Designing an antibody Fv against 30S ribosomal protein S7

The target is 30S ribosomal protein S7: MNTVERLLNKLMRSEKWTGKKYSAYRVLREAFEIVAERTKQNPVQVLINAIENAAPREEVTRLKYGGIAVPKAVDVSPSRRVDVALRNIAIGATNASFKSKKPIANCLADEIMNAAKNDAASFAVNKKEEIERIAASAR

The starting Fv, numbered sequentially along each chain: VH: QVQLQESGAGLVKPSETLSLTCGVAGGSIKFYHWSWIRQPPGKGLEWIGEINPGGDTDYNPSLKSRVTISVDTSKSQFSLKLSSVTAADTAVYYCARSQVDIDGYEVIDYWGQGTLVTVSS VL: DIQMTQSPSILSASVGDRVTITCRASQSIDHDLAWYQQKPGKAPTLVIYDASILGSGVPSRFSGTESGTEFTLTISSLQPDDFATYYCQQDYSDVSTFGQGTKLEIK

Predicted starting complex, target first:
Amino acid sequence: MNTVERLLNKLMRSEKWTGKKYSAYRVLREAFEIVAERTKQNPVQVLINAIENAAPREEVTRLKYGGIAVPKAVDVSPSRRVDVALRNIAIGATNASFKSKKPIANCLADEIMNAAKNDAASFAVNKKEEIERIAASAR
Amino acid sequence: QVQLQESGAGLVKPSETLSLTCGVAGGSIKFYHWSWIRQPPGKGLEWIGEINPGGDTDYNPSLKSRVTISVDTSKSQFSLKLSSVTAADTAVYYCARSQVDIDGYEVIDYWGQGTLVTVSS
Amino acid sequence: DIQMTQSPSILSASVGDRVTITCRASQSIDHDLAWYQQKPGKAPTLVIYDASILGSGVPSRFSGTESGTEFTLTISSLQPDDFATYYCQQDYSDVSTFGQGTKLEIK
């Protein structure tokens, strides 16, 4: 499953976006059109850059030592890194568009572009940094 | 991890402006929806309004003409102003964080401890 | 405004009882219904969101169901910690509203 299909799947989990595959596809297509127009770049490549910046490399999990769950920093698998980045991109766009005059496609485009620049205005980048900061303290 | 704490005057005179601030610690002030909810003594919860990440606000229509909610990102705070108060505005005031989860529904995931504001002469 | 009507207003029950509390919306709100628990002098805490999903750390004895515009919170075996006031909330529209509350008290 390619990266675009994975992002579509994360968007389709949102019942507030009508929960229909067609509606999520339209949002993604419109967001990519916006990214392409504003950046003059291939929007799939911009999304790949966004994922690279929003993908946590370490996270905390609870490991059992003699039946006791202890928080421990662990490496994040490559596939999970992409899933976490895409999920947070979708959440950031959803939060920005909910009860807002700004359409979801514009919010998604902004989130992708901001994450691609590693900008603090990106929810996904902020969340990645939080996850890694917590993991660093659990070493 | 996220902690919310209300602050402001506990006593406000009638016709004046009630002003509260909510400090946000342990998490970002950005990206989330920030709400104010109040509860008159012995009564139920009443939603006052909220502000989204873009600065758009939605207010309870019964209060809309008197309410302003704003965010100060540099201080990691958001605030409530309620003008022209009367005794009916006496309540415990809560600040809250909410977000739209991945399933598309808004949920309040953190509440402040609440602060009583009394409107009295 | 979407009105949320809870019933009963007061419910008396004993430890171990199965209890149900209902909340009815004045119009369709899809699944956009949350349940909160509030103990005296404390802020509310999340029990159920999206009509049926348990909040983090909430015991499995709590459950939520829906039928049309009617939403039900069920506690399968009441524990001493469960005596509190319960509120439903809709956030389907731009203007959120709470039910008036149901006080669950010891019989």

All structures and binding effects described here are inferred by computation, not observed in experiments.

The first candidate, heavy F31I/Y32T/D56S/Y105D, is modelled as a far weaker binder than the starting design, which remains the parent. In that parent, heavy F31 lies against target A121, S122, F123 and N126, and heavy Y32 also meets F123. Heavy D56 hydrogen-bonds to target S100, and heavy Y105 rests on target K16. The candidate has no reliable pose. Losing three aromatic rings is a plausible cause, but no single swap can be blamed.

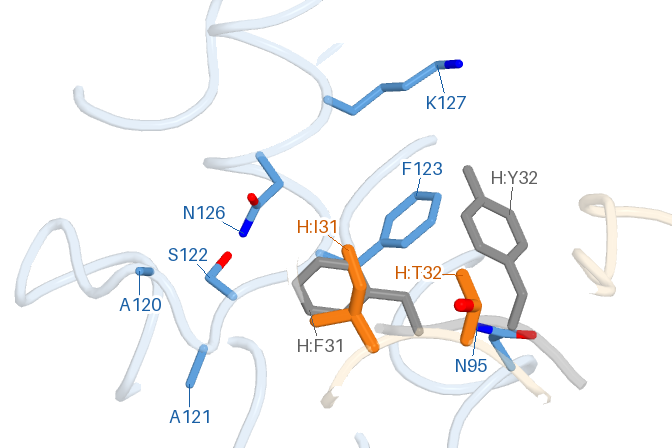
Heavy F31I/Y32T near target A121, S122, F123 and N126, with old side chains gray, new ones orange and target residues blue. Only one of the repeated predictions is pictured each time, with dashes for its possible hydrogen bonds; only those that persist from model to model count as bonds in the text.

Heavy D109E leaves predicted affinity about where it is, and is not kept. Neither acid makes a lasting contact with the target in this pose. Heavy Q99 settles against target I91, to no evident benefit.

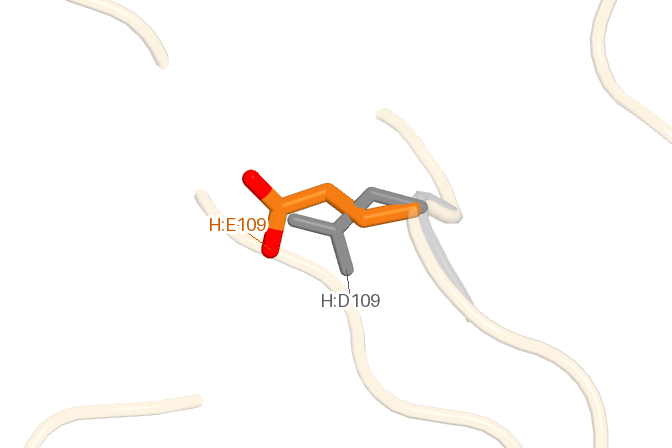
Heavy D109E, with no target residue near enough to draw.

If heavy S28A/D56S/Q99Y/V100I is introduced, binding is expected to improve, and this candidate becomes the parent. Heavy Y99 packs against target I91, which the glutamine only grazed. Heavy I100 keeps the valine's contacts with target T94 and F98 and its backbone hydrogen bond to N95. Heavy S56 gives up the bond to target S100, while heavy position 28 stays marginal.

The pose also shifts. Heavy V2 reaches target E130, the heavy G26 backbone bonds to target R133, and heavy H33 moves its bond from the backbone of target N95 to the side chain. Heavy E50 loses its salt bridge to target K99. Better cover of a hydrophobic patch may underlie the gain, though the four swaps arrive together.

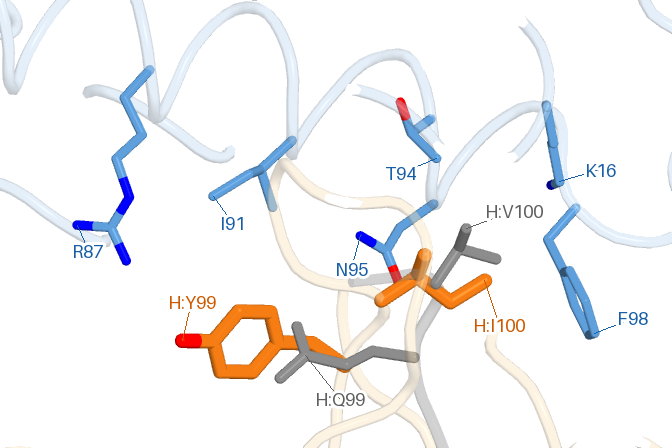
Heavy Q99Y/V100I beside target I91, T94, N95 and F98.

Carrying heavy K30S/Y99N/I100E, the modelled complex appears far less stable than the parent's, and no dependable pose emerges. Heavy K30 only brushes target A121, so I suspect the other two swaps, which put an amide and a charge where the parent covers target I91 and F98.

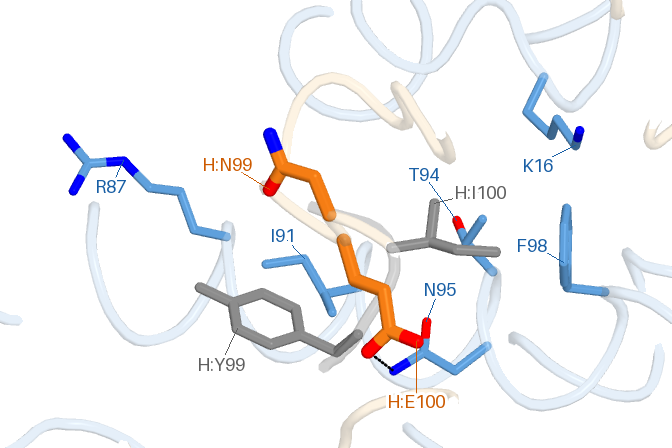
Heavy Y99N/I100E with target I91, T94, N95 and F98.

The heavy G27Y/N52L/S56E/R97I candidate is, by prediction, a much weaker binder. Heavy I97 cannot replace the arginine's salt bridge to target E130, and heavy L52 loses the asparagine's packing against target F98. Heavy Y27 and E56 find no steady partner. The Fv shifts, losing the heavy V2 and G26 contacts, and gains such as a salt bridge from light D91 to target K99 evidently do not compensate.

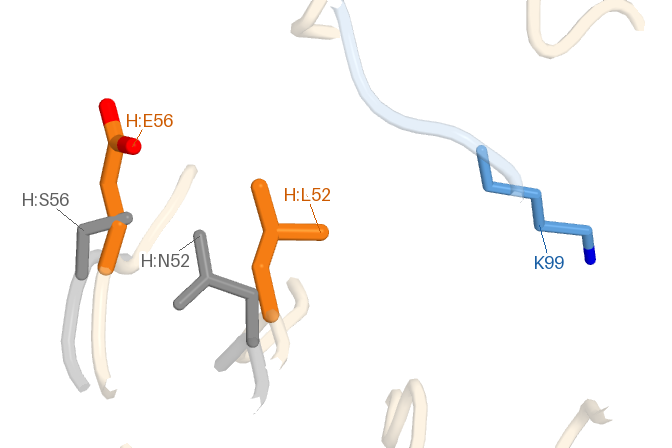
Heavy N52L/S56E near target K99, with the parent laid onto the new pose.

Heavy A28T/H33Q/R97N/I100L sharply weakens predicted affinity. The salt bridge from heavy R97 to target E130 goes again, and heavy Q33 loses the histidine's bond to target N95 and most of its contact with F98. Heavy T28 merely skims target A120. Heavy L100 keeps its backbone bond and packs against target W17 and F98, so the leucine may not be at fault.

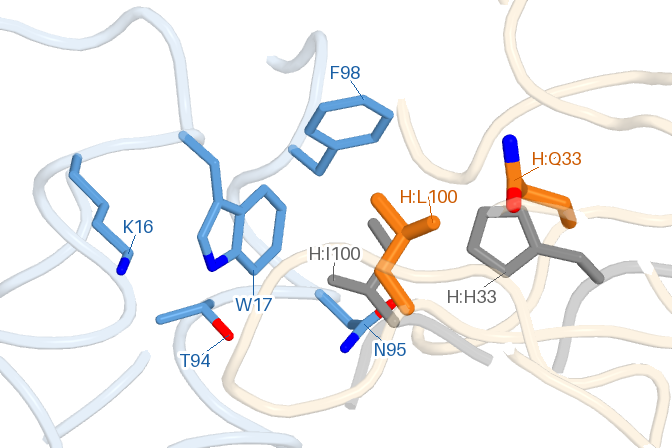
Heavy H33Q/I100L among target W17, T94, N95 and F98.

If light I53T is introduced, binding is predicted to stay about the same, and the parent stands. Neither side chain engages the target steadily, which probably explains the indifference to polarity here.

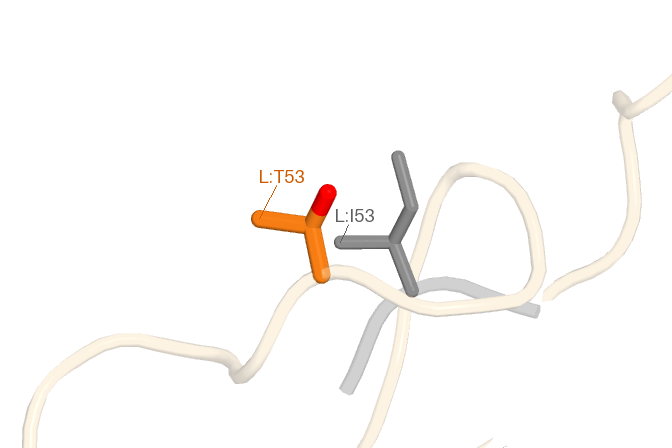
Light I53T, with no target residue within drawing range.

With heavy I102Q, the computed complex appears less stable than the parent's. The isoleucine sits among target K10, R13, R87 and I91, and shares a backbone hydrogen bond with target S14. Glutamine keeps only R87 and I91, and the pose slips, releasing heavy V2 and G26. Lysine and arginine have long aliphatic stems, so this basic site may well prefer a hydrophobic occupant.

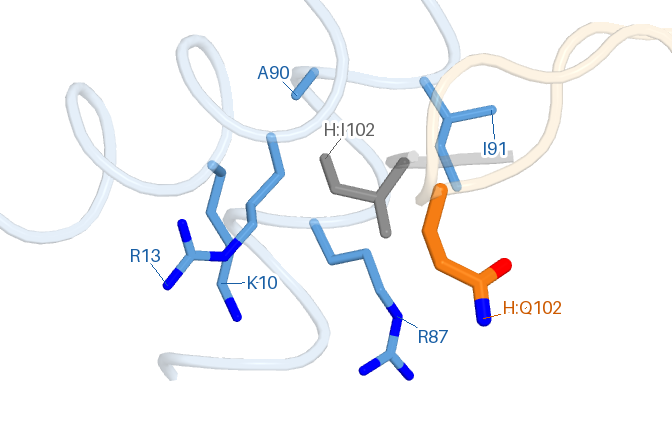
Heavy I102Q with target K10, R13, R87 and I91.

Modelled with the target, heavy N52H/Y99D/I100E seems a far weaker binder. It cannot be placed with confidence. In the parent these three positions cover target I91, T94 and F98, and burying two carboxylates there would probably cost a great deal in desolvation. The histidine's share is unknown.

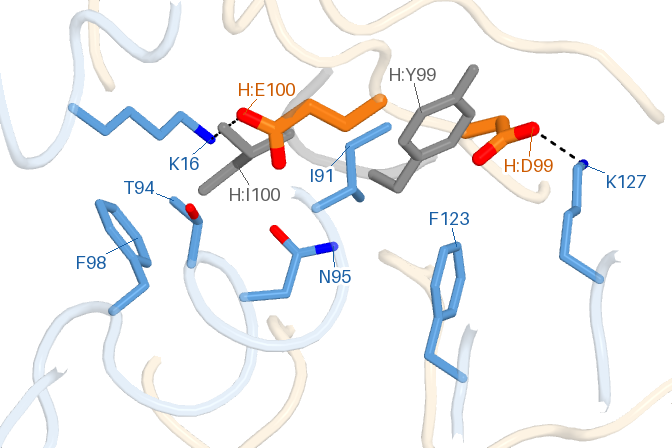
Heavy Y99D/I100E near target I91, T94, N95 and F98.

Heavy K30S/S56D together with light I53T lowers predicted affinity. The restored heavy D56 hydrogen-bonds to target S100 and the K101 backbone, while heavy S30 and light T53 have no steady contact. The Fv moves, recovering the bridge from heavy E50 to target K99 but losing the heavy V2 and G26 contacts. My reading is that these local bonds come at the price of a better overall pose.

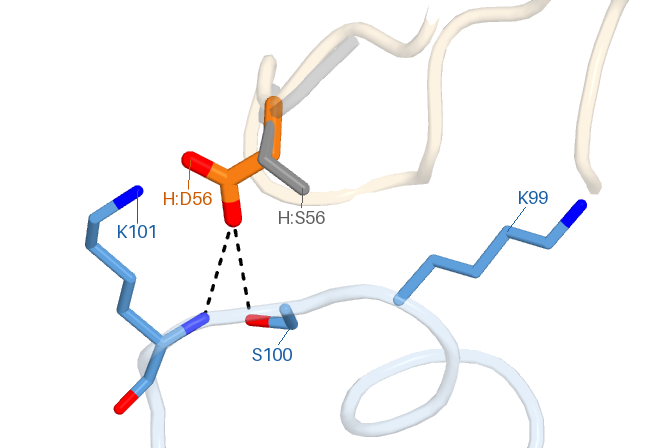
Heavy S56D beside target K99, S100 and K101, with the parent superposed on the new pose.

If heavy F31N/D101E/D103G/G104E goes in, binding is expected to weaken greatly. Of the phenylalanine's broad footprint, heavy N31 retains only target F123. Heavy E101 preserves a salt bridge to target R87, but heavy G103 forfeits one to target R13. Heavy E104 makes new hydrogen bonds along target S14 to K16, yet puts its charge near target E15, and heavy I102 loses its backbone bond to target S14. Several of these changes could share the blame.

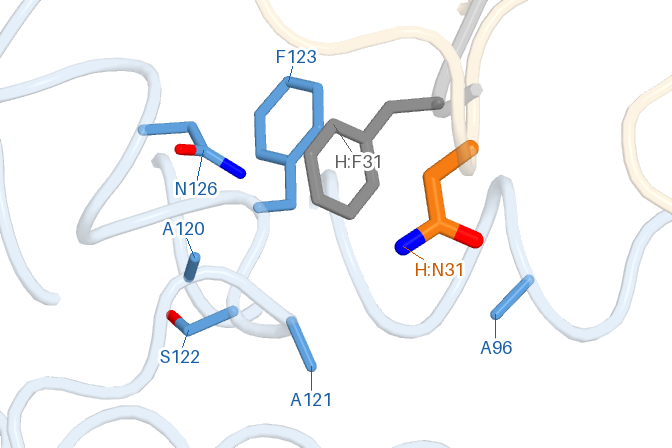
Heavy F31N with target A121, S122, F123 and N126.

Carrying heavy F31Y/D58E/I100T/I102T, the complex is predicted to be much less stable than the parent's, with no trustworthy pose. Threonine keeps isoleucine's branching but offers less hydrophobic surface, a likely cost at both packing sites. The other swaps look conservative, but could disturb the fit of heavy F31 or the salt bridge from heavy D58 to target K99.

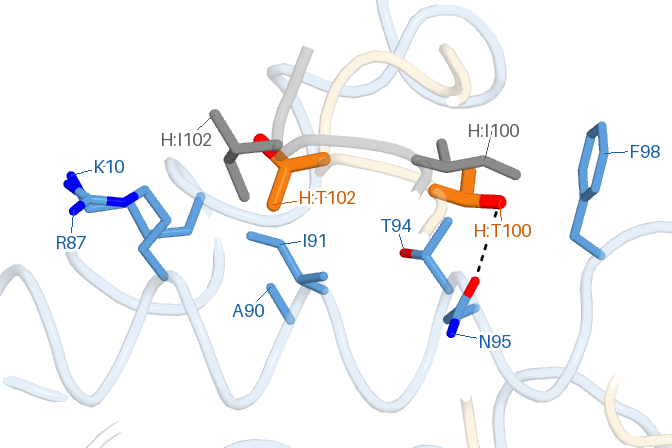
Heavy I100T/I102T near target K10, R87, I91, T94 and F98.

The heavy D109E candidate, made on the present parent, is modelled as a stronger binder and is carried forward. Heavy D109 now has a salt bridge to target K127, which it lacked in the starting design. Glutamate keeps that bridge, perhaps with a more comfortable reach. The contacts alone do not explain the gain, since heavy E109 also approaches the like charge of target E130 and heavy I102 loses target K10. Still, a once neutral swap can matter when the pose gives it a partner.

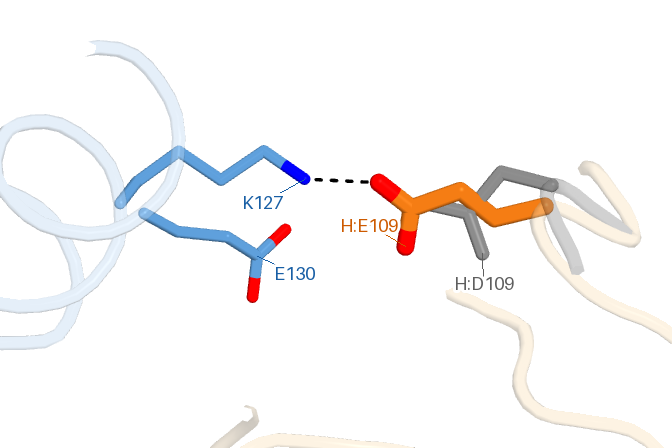
Heavy D109E with target K127 and E130.

Heavy G27N/P53H/R97S cuts predicted affinity severely and leaves no convincing pose. Serine removes the arginine that pairs with target E130. Heavy G27 and P53 lie just within reach of target E130 and N95, respectively, and replacing a glycine and a proline may also reshape their loops.

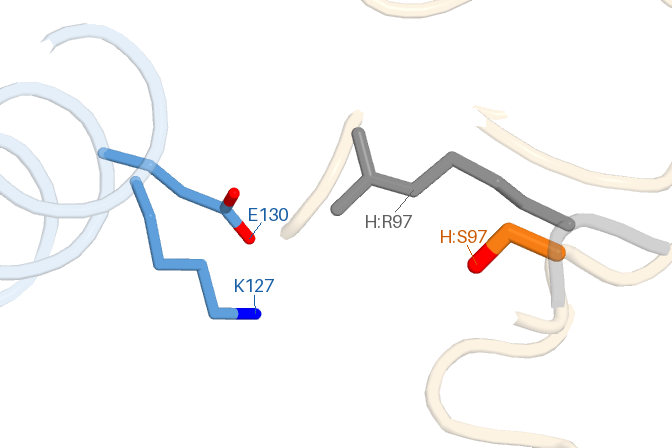
Heavy R97S near target K127 and E130.

If heavy Y99N is introduced alone, binding is predicted to weaken drastically. The asparagine hydrogen-bonds to target N95 but gives up the packing against I91. The pose shifts, and heavy V2 and N52 lose their hold on target E130 and F98. This isolates the tyrosine, and suggests that its ring supports the whole docking arrangement in a way the new hydrogen bond cannot.

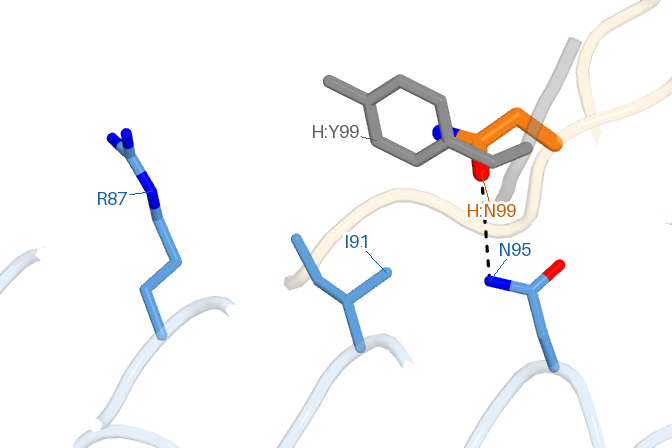
Heavy Y99N beside target R87, I91 and N95.

With heavy F31D/Y32L and light Y49R, the modelled complex appears far less stable than the parent's, and its pose is uncertain. Both rings that meet target F123 are gone. Light Y49 only grazes target R87, but an arginine there could add repulsion.

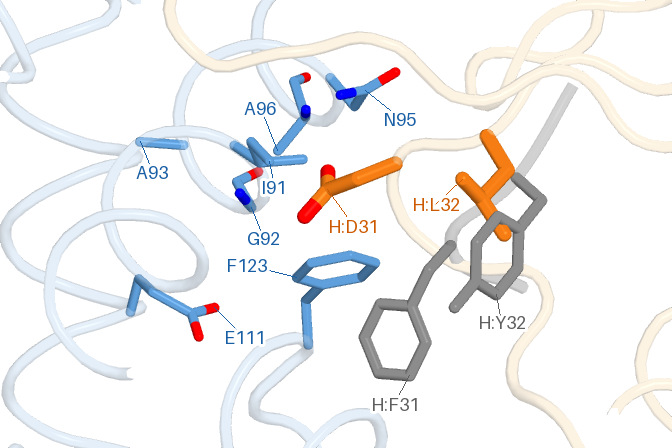
Heavy F31D/Y32L near target N95, A96 and F123, with the candidate laid onto the parent's pose.

The heavy N52A/G54S/E106K candidate is computed to bind more strongly, and becomes the parent. Heavy A52 still packs against target F98. Heavy S54, where glycine had no steady contact, hydrogen-bonds to the backbone of target F98 and K99 and rests on S100. Heavy K106 lies against target W17, a ring well suited to a lysine's stem and charge, whereas the glutamate had no partner in the preceding parent. Heavy S56, I100 and I102 pick up packing with target K99, T94 and K10, respectively, while heavy D103 loses its bridge to target R13. The credit cannot be divided among the three swaps.

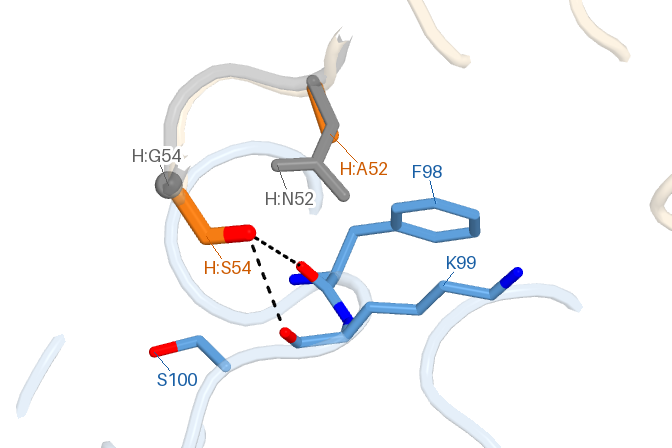
Heavy N52A/G54S with target F98, K99 and S100.

The best design overall carries heavy S28A/N52A/G54S/D56S/Q99Y/V100I/E106K/D109E and an unchanged light chain. It is predicted to bind far better than the start, with a confidently modelled interface.

Its sequence: VH: QVQLQESGAGLVKPSETLSLTCGVAGGAIKFYHWSWIRQPPGKGLEWIGEIAPSGSTDYNPSLKSRVTISVDTSKSQFSLKLSSVTAADTAVYYCARSYIDIDGYKVIEYWGQGTLVTVSS VL: DIQMTQSPSILSASVGDRVTITCRASQSIDHDLAWYQQKPGKAPTLVIYDASILGSGVPSRFSGTESGTEFTLTISSLQPDDFATYYCQQDYSDVSTFGQGTKLEIK

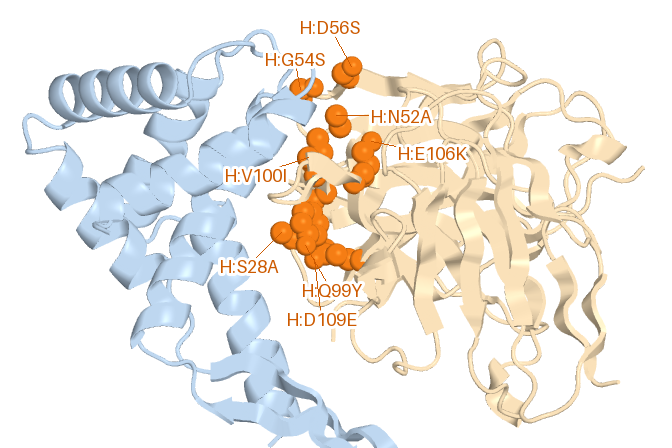
The whole final complex, with the target pale blue, the binder pale orange and side chains that differ from the start as orange spheres.

The predictions favor a hydrophobic core built from the third heavy-chain loop: tyrosine at heavy 99 against target I91, isoleucine at heavy 102 among target K10, R13, R87 and I91, and an aliphatic residue at heavy 100 over target W17, T94 and F98. Single swaps support the first two. Evidence from combined swaps also favors aromatic rings at heavy 31 and 32 against target F123, histidine at heavy 33 for target N95, and small residues at heavy 52, 54 and 56 along the target's F98 to S100 loop.

Around that core, the favored design matches charges, with heavy R97 for target E130, heavy E109 for target K127, heavy D58 and light D94 for target K99, and light D30 and D32 for target K16. The models argue against smaller polar or acidic replacements in the core, against stripping the rings from heavy 31 and 32, and against removing heavy R97, though that was never tried alone. They also disfavor gaining a local hydrogen bond at the expense of packing, or of the pose that lets heavy V2 and G26 reach target E130 and R133.